# Substitutions in a minibinder against a FabA domain protein

## The starting design

The starting design was a 70-residue minibinder modelled against a FabA domain protein from Teredinibacter turnerae.

Target sequence: MLIQYQQVSAEHPCFAGHFPGNPLVPGALLLSWVAAYFQVASAGELVAIKNAKFLRPVRPGDQLTYEFDVKSGRPSTGTVRPEAVETQLPENVFLDGAGVGKFSVLITGSAAVVVATGSFEYRA

Starting binder sequence: MTLEEIFLEASRLILENEKLQKLEAENYTGGVASLRADPDAPYYYVYFGYRVKTPEGERIFYLVVEIKND

Predicted complex (target, then binder):
Amino acid sequence: MLIQYQQVSAEHPCFAGHFPGNPLVPGALLLSWVAAYFQVASAGELVAIKNAKFLRPVRPGDQLTYEFDVKSGRPSTGTVRPEAVETQLPENVFLDGAGVGKFSVLITGSAAVVVATGSFEYRA
Amino acid sequence: MTLEEIFLEASRLILENEKLQKLEAENYTGGVASLRADPDAPYYYVYFGYRVKTPEGERIFYLVVEIKND
Repeated sequence: MLIQYQQVSAEHPCFAGHFPGNPLVPGALLLSWVAAYFQVASAGELVAIKNAKFLRPVRPGDQLTYEFDVKSGRPSTGTVRPEAVETQLPENVFLDGAGVGKFSVLITGSAAVVVATGSFEYRA
Repeated sequence: MTLEEIFLEASRLILENEKLQKLEAENYTGGVASLRADPDAPYYYVYFGYRVKTPEGERIFYLVVEIKND
């Protein structure tokens, strides 16, 4: 599990002039942040998003937690030897080759609330 | 274009269109269909689905944002 944190700045340009009394982070912008924070967490790159869902709005000042559950590579990778997988250190810190995973974005504080989820493909 | 750049451009286009911006704000609970950042594609098509409640029930409206790969 790779984890990243962000405080959504109330001064972010996406709030300027848009919906007095109801400022929201656009869903597309949130997904751009998912891609950016995956690279920060893993030095890898998201190359595809699948079935992303927006469950709740993100607002100025929200504390976001990004969770990336990275799955090992494709069936054809053959790069993971049985004994190598069993004896190697957990690979949560760096990525090897290409693979898939799932992400969640949460507002965290007194209670955690999931605001977005999805699946992804990545490349190291 | 990277996925980050594609989604950032989609966000910019939505924020520049008052009707699309209102649609997203009123119907935030929705999703994005699968999108691959193929570096050789001349265009990217970002599909947004919005869940809209009507007197007859819940409907899904789709928005497609076209982004040129320049």

Every structure and every effect on binding described here was a computed judgment of a modelled interface, with nothing measured experimentally.

The binder's first helix laid Leu3 against target residues 46 to 48, and Phe7 against target Leu31, Ser32 and Ile49. Its second helix met the target loop carrying His18, Phe19 and Pro26. The binder's first strand ran along the edge of a target strand, making backbone hydrogen bonds to target Val47, Ile49, Ala52 and Phe54. Each later design was made from, and compared with, the best design so far, called the parent.

## Design 1: R36M

Binder Arg36, in the first strand, touched target Ala48 and formed a salt bridge with target Glu121, while lying near the like charge of target Lys50. Replacing it with methionine reduced predicted binding. Methionine found no lasting partner, which suggests that the salt bridge was worth more than relief from any repulsion by the lysine.

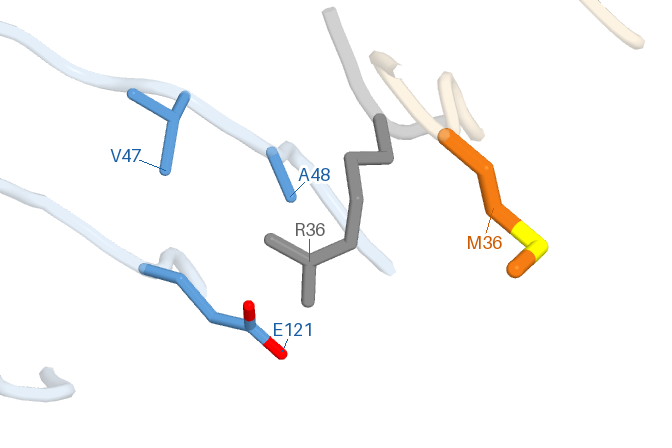
R36M near target Val47, Ala48 and Glu121, with the old side chain in gray, the new one in orange and target residues in blue. These views use one predicted model apiece and draw its polar contacts as dashes; only those that persist from model to model count as bonds in the text.

## Design 2: Y28F

In the loop before that strand, binder Tyr28 rested against target Phe54, Arg56 and Pro57. Phenylalanine improved predicted binding, and this design became the parent. The ring kept those neighbors and added target Leu24 and Gly27. Removing the hydroxyl probably let it settle into a largely nonpolar site without the cost of burying a polar group.

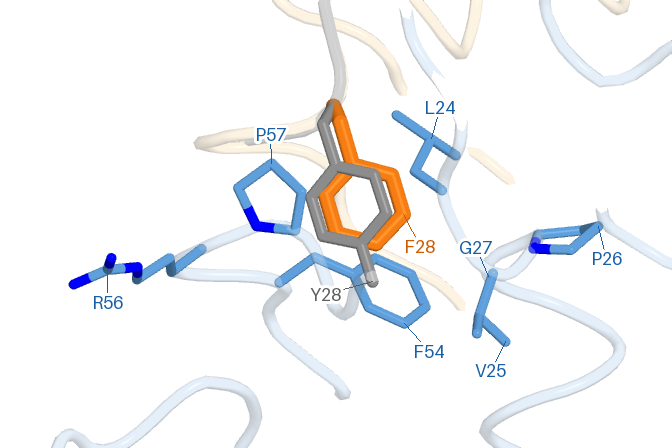
Y28F among target Leu24, Gly27, Phe54, Arg56 and Pro57.

## Design 3: A33E

The parent's Ala33 made a backbone hydrogen bond with target Ala52 and touched target Phe54. With glutamate there, predicted binding was greatly reduced. The new residue only grazed target Ile49 and Asn51. The bond to target Ala52 passed to binder Val32, and binder Gly31 lost its bond to target Phe54, so the larger side chain appeared to disturb the strand pairing.

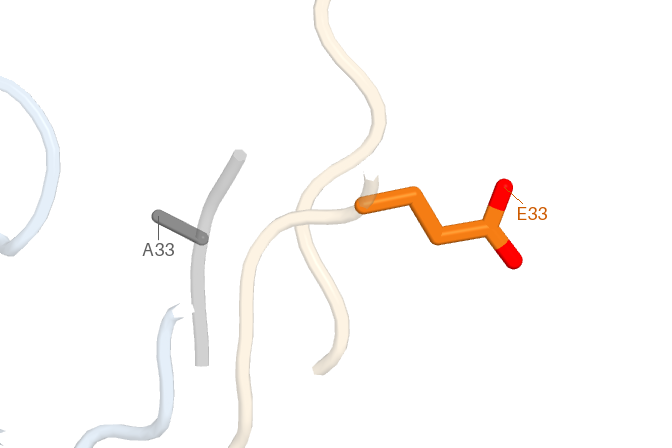
A33E, with the parent binder superimposed on the new pose and no target residue near enough to draw.

## Design 4: V32Q

Binder Val32, which in the parent only brushed target Ala52, Lys53 and Phe54, was changed to glutamine. Predicted binding was reduced. Glutamine packed against target Lys53, but binder Phe7, Ala25 and Thr29 lost contacts with target Ala28, Asn22 and Leu55, respectively. Valine favors strand conformations, so it may have helped by holding the binder's shape.

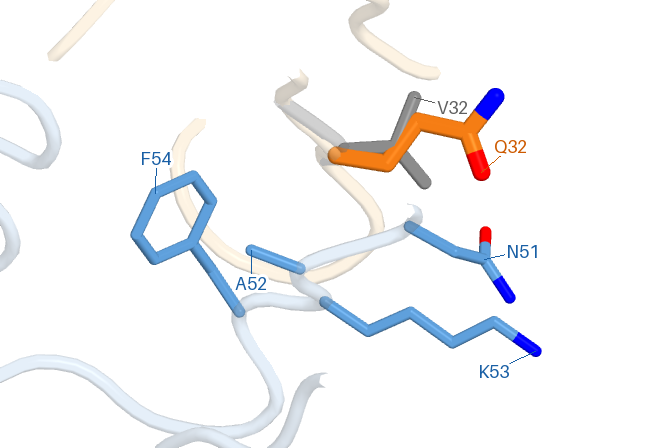
V32Q beside target Asn51, Ala52, Lys53 and Phe54.

## Design 5: A33F

Phenylalanine was next placed at binder position 33, where alanine met target Ala52 and Phe54. This substitution reduced predicted binding. Like glutamate, the ring hardly reached target Ile49 and Asn51, and the backbone bonds shifted in the same way. The shared pattern points to size as the problem, with charge perhaps explaining glutamate's heavier penalty.

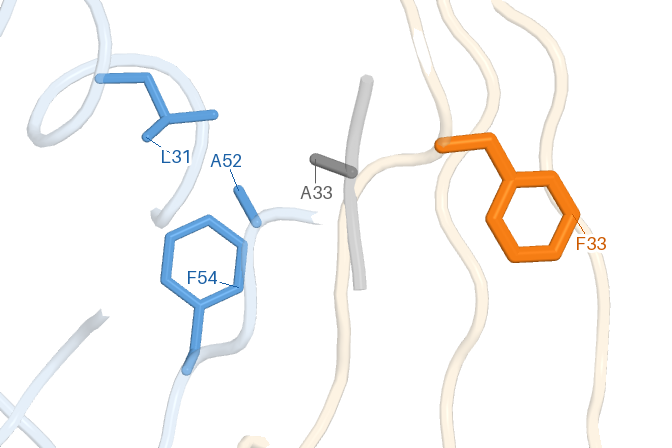
A33F with target Leu31, Ala52 and Phe54.

## Design 6: L3D

Binder Leu3 lay across target Leu46, Val47, Ala48 and Ile49. Substituting aspartate sharply reduced predicted binding, and the binder could no longer be placed reliably. A short, charged side chain is costly to remove from water and probably could not cover this hydrophobic stretch.

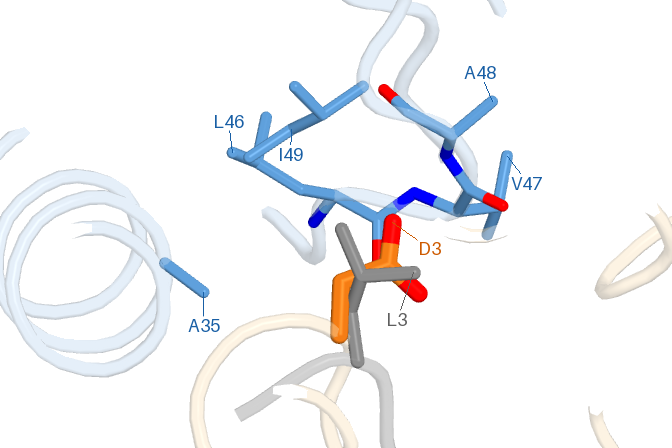
L3D overlaid on the parent's pose, with target Ala35 and Leu46 through Ile49.

## Design 7: E24M

In the second helix, binder Glu24 touched target Pro26 and hydrogen-bonded to the backbone of target Gly27. Predicted binding was reduced when methionine took its place. The new side chain held no consistent contact, and binder Phe28 also lost touch with target Gly27. A carboxylate readily accepts a hydrogen bond from a backbone amide, a role that methionine probably could not fill.

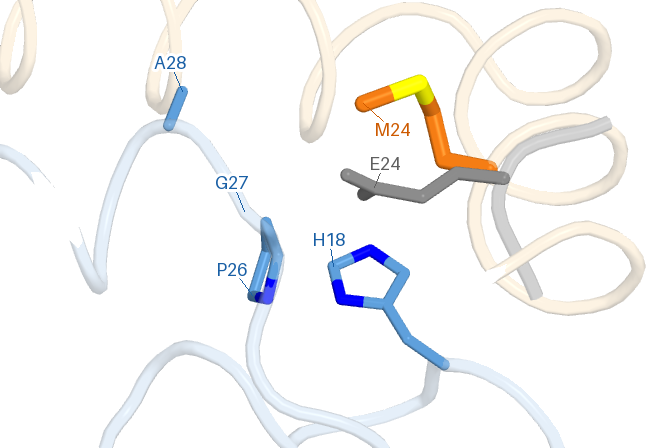
E24M near target His18, Pro26, Gly27 and Ala28.

## Design 8: F7E

Glutamate replaced binder Phe7, whose ring sat among target Ala28, Leu31, Ser32 and Ile49. The result was a large reduction in predicted binding, with no dependable model of the complex. The likely cause was the loss of a broad nonpolar surface, combined with a charge that none of those neighbors could balance.

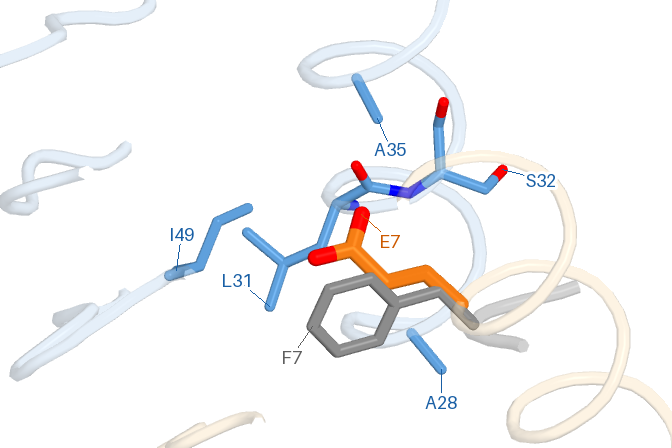
F7E overlaid on the parent's pose, with target Ala28, Leu31, Ser32 and Ile49.

## Design 9: A10F

Binder Ala10, in the first helix, made only glancing contact with target Ala28. Enlarging it to phenylalanine reduced predicted binding. The ring did pack against that alanine, and binder Phe48 gained contacts with target Gly27 and Phe54. These gains do not explain the result, although crowding is one possibility.

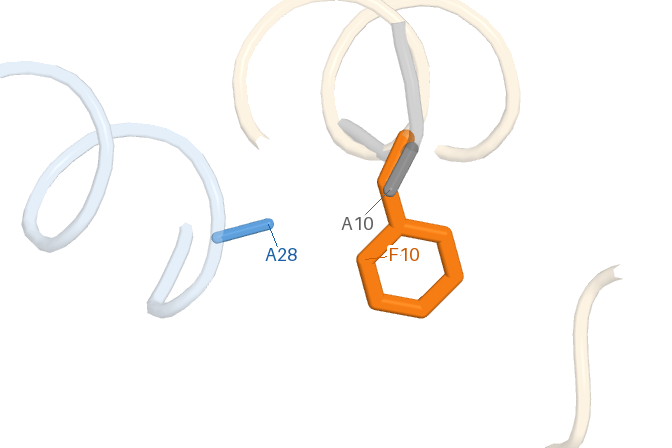
A10F beside target Ala28.

## Design 10: E4V

Binder Glu4 lay against Ser32 and Ala36 on the target's helix. Changing it to valine left predicted binding reduced. Valine touched target Ala35 and Ala36, while binder Gly31 and Ala33 lost their backbone bonds to the target. Valine is less suited to helices than glutamate, and it may have altered how the whole binder was seated.

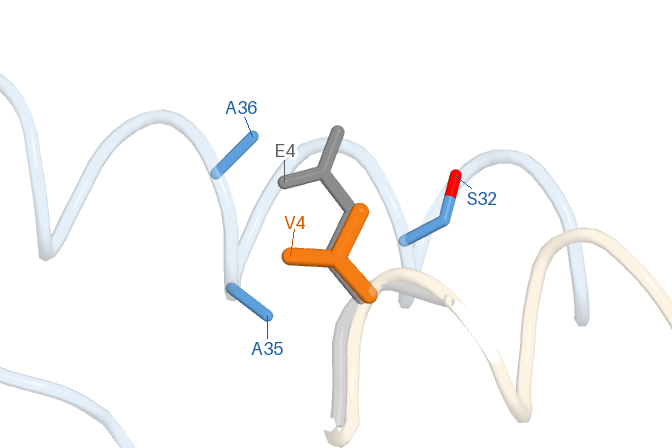
E4V with target Ser32, Ala35 and Ala36.

## Design 11: R36Y

Tyrosine was substituted for binder Arg36, the neighbor of target Ala48 and salt-bridge partner of target Glu121. Predicted binding was reduced. Unlike methionine, tyrosine preserved the contact with target Ala48. Both replacements gave up the salt bridge, however, strengthening the inference that the positive charge mattered.

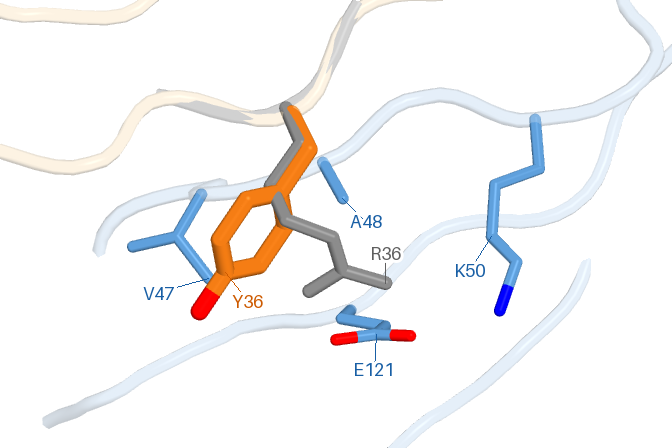
R36Y near target Val47, Ala48, Lys50 and Glu121.

## Design 12: L35Y

Binder Leu35 was paired through its backbone with target Ile49. Tyrosine at this position greatly reduced predicted binding and left the binder's placement uncertain. The backbone bond alone cannot account for this, since tyrosine could make it too. The bulkier ring may have lacked room while the strands were paired.

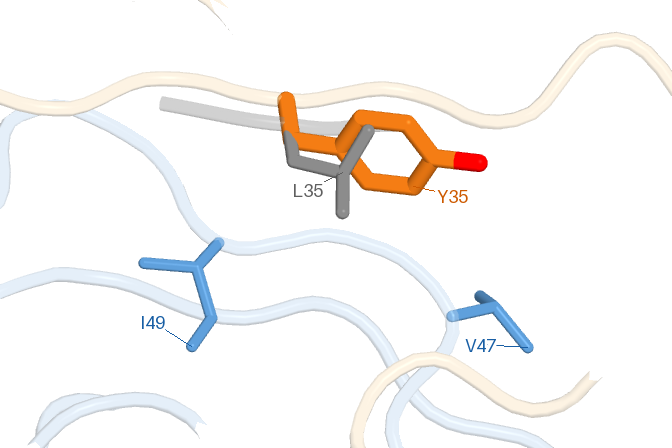
L35Y beside target Val47 and Ile49.

## Design 13: L3Y

Binder Leu3, on the target strand from Leu46 to Ile49, was exchanged for tyrosine. Predicted binding was strongly reduced, and no trustworthy pose emerged. Together with the aspartate result, this suggests that the site favored a nonpolar side chain of moderate size, for which a large ring with a hydroxyl was a poor substitute.

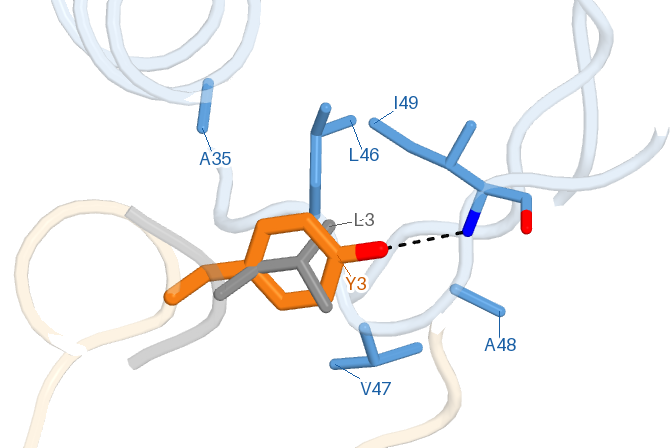
L3Y with target Ala35 and Leu46 through Ile49.

## Design 14: G31Q

Binder Gly31 shared a backbone hydrogen bond with target Phe54. Glutamine there improved predicted binding, and G31Q joined Y28F in the parent. The new residue kept the bond and also packed against target Phe54, which binder Ala33 ceased to touch. The gain may have come from that packing, or from replacing flexible glycine with a residue that holds a strand more steadily.

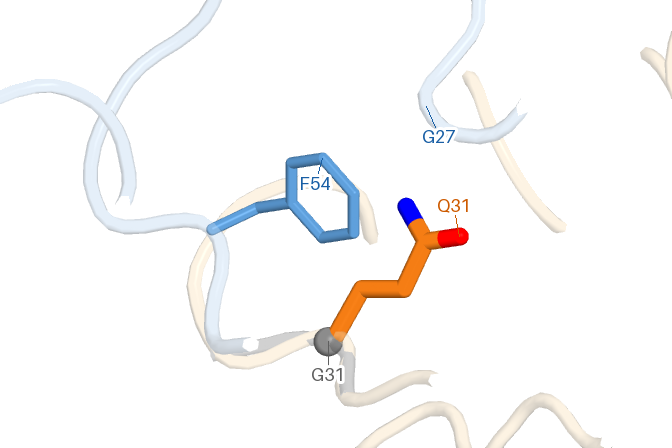
G31Q near target Gly27 and Phe54.

## Design 15: F48D

Binder Phe48 reached from the second strand to target Ala28. When it became aspartate, predicted binding was greatly reduced. Aspartate made no stable contact, and binder Phe7, Glu24 and Phe28 lost their packing against target Ala28, Pro26 and Leu24, respectively. Such scattered losses suggest that the ring had also supported the binder's own fold.

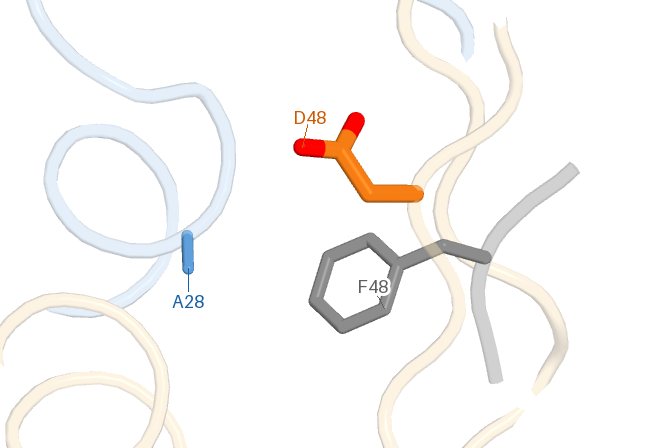
F48D beside target Ala28.

## Design 16: Q21A

Binder Gln21, in the second helix, leaned on target His18 and Phe19. Shortening it to alanine improved predicted binding, and Q21A was carried forward with Y28F and G31Q. Alanine retained only the contact with target Phe19, so added packing at this position does not explain the gain. It may have stabilized the helix or avoided holding a polar amide against aromatic rings.

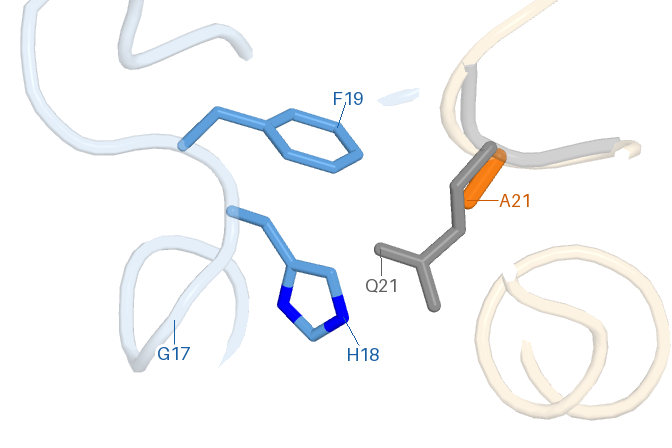
Q21A with target Gly17, His18 and Phe19.

## Design 17: A10E

Glutamate replaced binder Ala10, which was just within reach of target Ala28. This brought a large reduction in predicted binding, and the complex had no well-defined arrangement. Since phenylalanine had also been unfavorable, space here was probably limited, and burying a charge would have added a further cost.

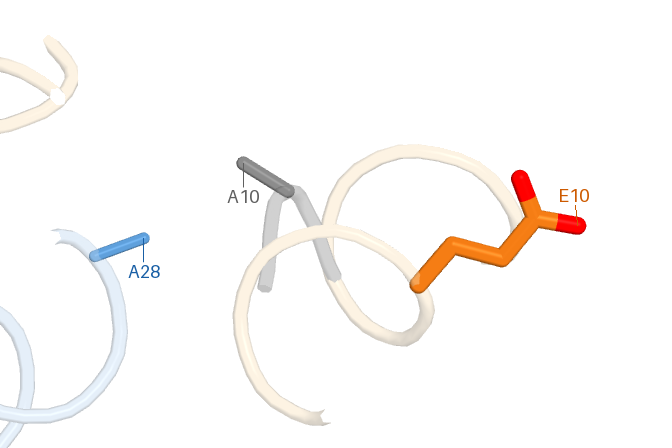
A10E overlaid on the parent's pose, with target Ala28.

## Design 18: L3Q

Binder Leu3, still covering target Leu46 through Ile49, was changed to glutamine. Predicted binding was sharply reduced, and the binder could not be positioned with confidence. Glutamine is uncharged and close to leucine in size, so polarity was the likely difficulty. Aspartate and tyrosine had likewise brought polar groups to this hydrophobic patch.

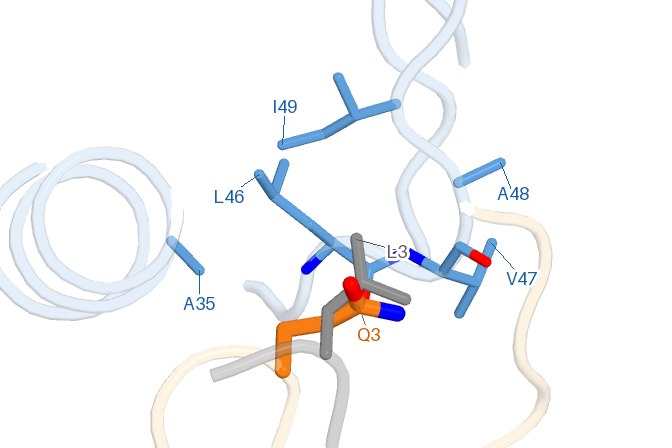
L3Q near target Ala35 and Leu46 through Ile49.

## The final design

Design 16 was the best overall. It combined Y28F, G31Q and Q21A, its interface was modelled with confidence, and its predicted binding was greatly improved over the starting design.

Final binder sequence: MTLEEIFLEASRLILENEKLAKLEAENFTGQVASLRADPDAPYYYVYFGYRVKTPEGERIFYLVVEIKND

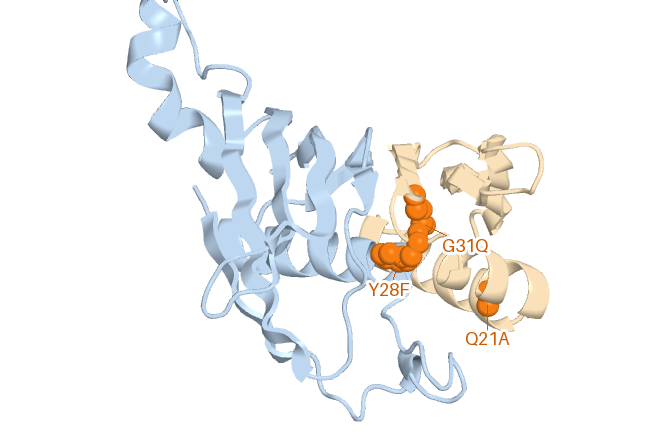
The final complex, with the target in pale blue, the binder in pale orange and the side chains introduced by Q21A, Y28F and G31Q as orange spheres.

## What this target wants from a binder

The predictions favored hydrophobic anchors on the binder: Leu3 over target residues 46 to 49, Phe7 between the target's helix and Ile49, and Phe48 beside target Ala28. Every polar or charged replacement tried at these anchors carried a heavy predicted cost. At binder position 28, phenylalanine was preferred to tyrosine for the site lined by target Leu24, Phe54 and Pro57.

They also favored a binder strand paired with the target's strand edge, with glutamine at 31, valine at 32, a small alanine at 33 and leucine at 35. The polar contacts that appeared worth keeping had specific partners: binder Glu24 with the backbone of target Gly27, and binder Arg36 with target Glu121.

Elsewhere on the binder's helices, alanine was preferred at 10 and 21, and glutamate over valine at 4. The predictions argued against adding bulk or negative charge at binder positions 10 and 33, placing tyrosine at 35, or trading a matched polar interaction for a more hydrophobic side chain.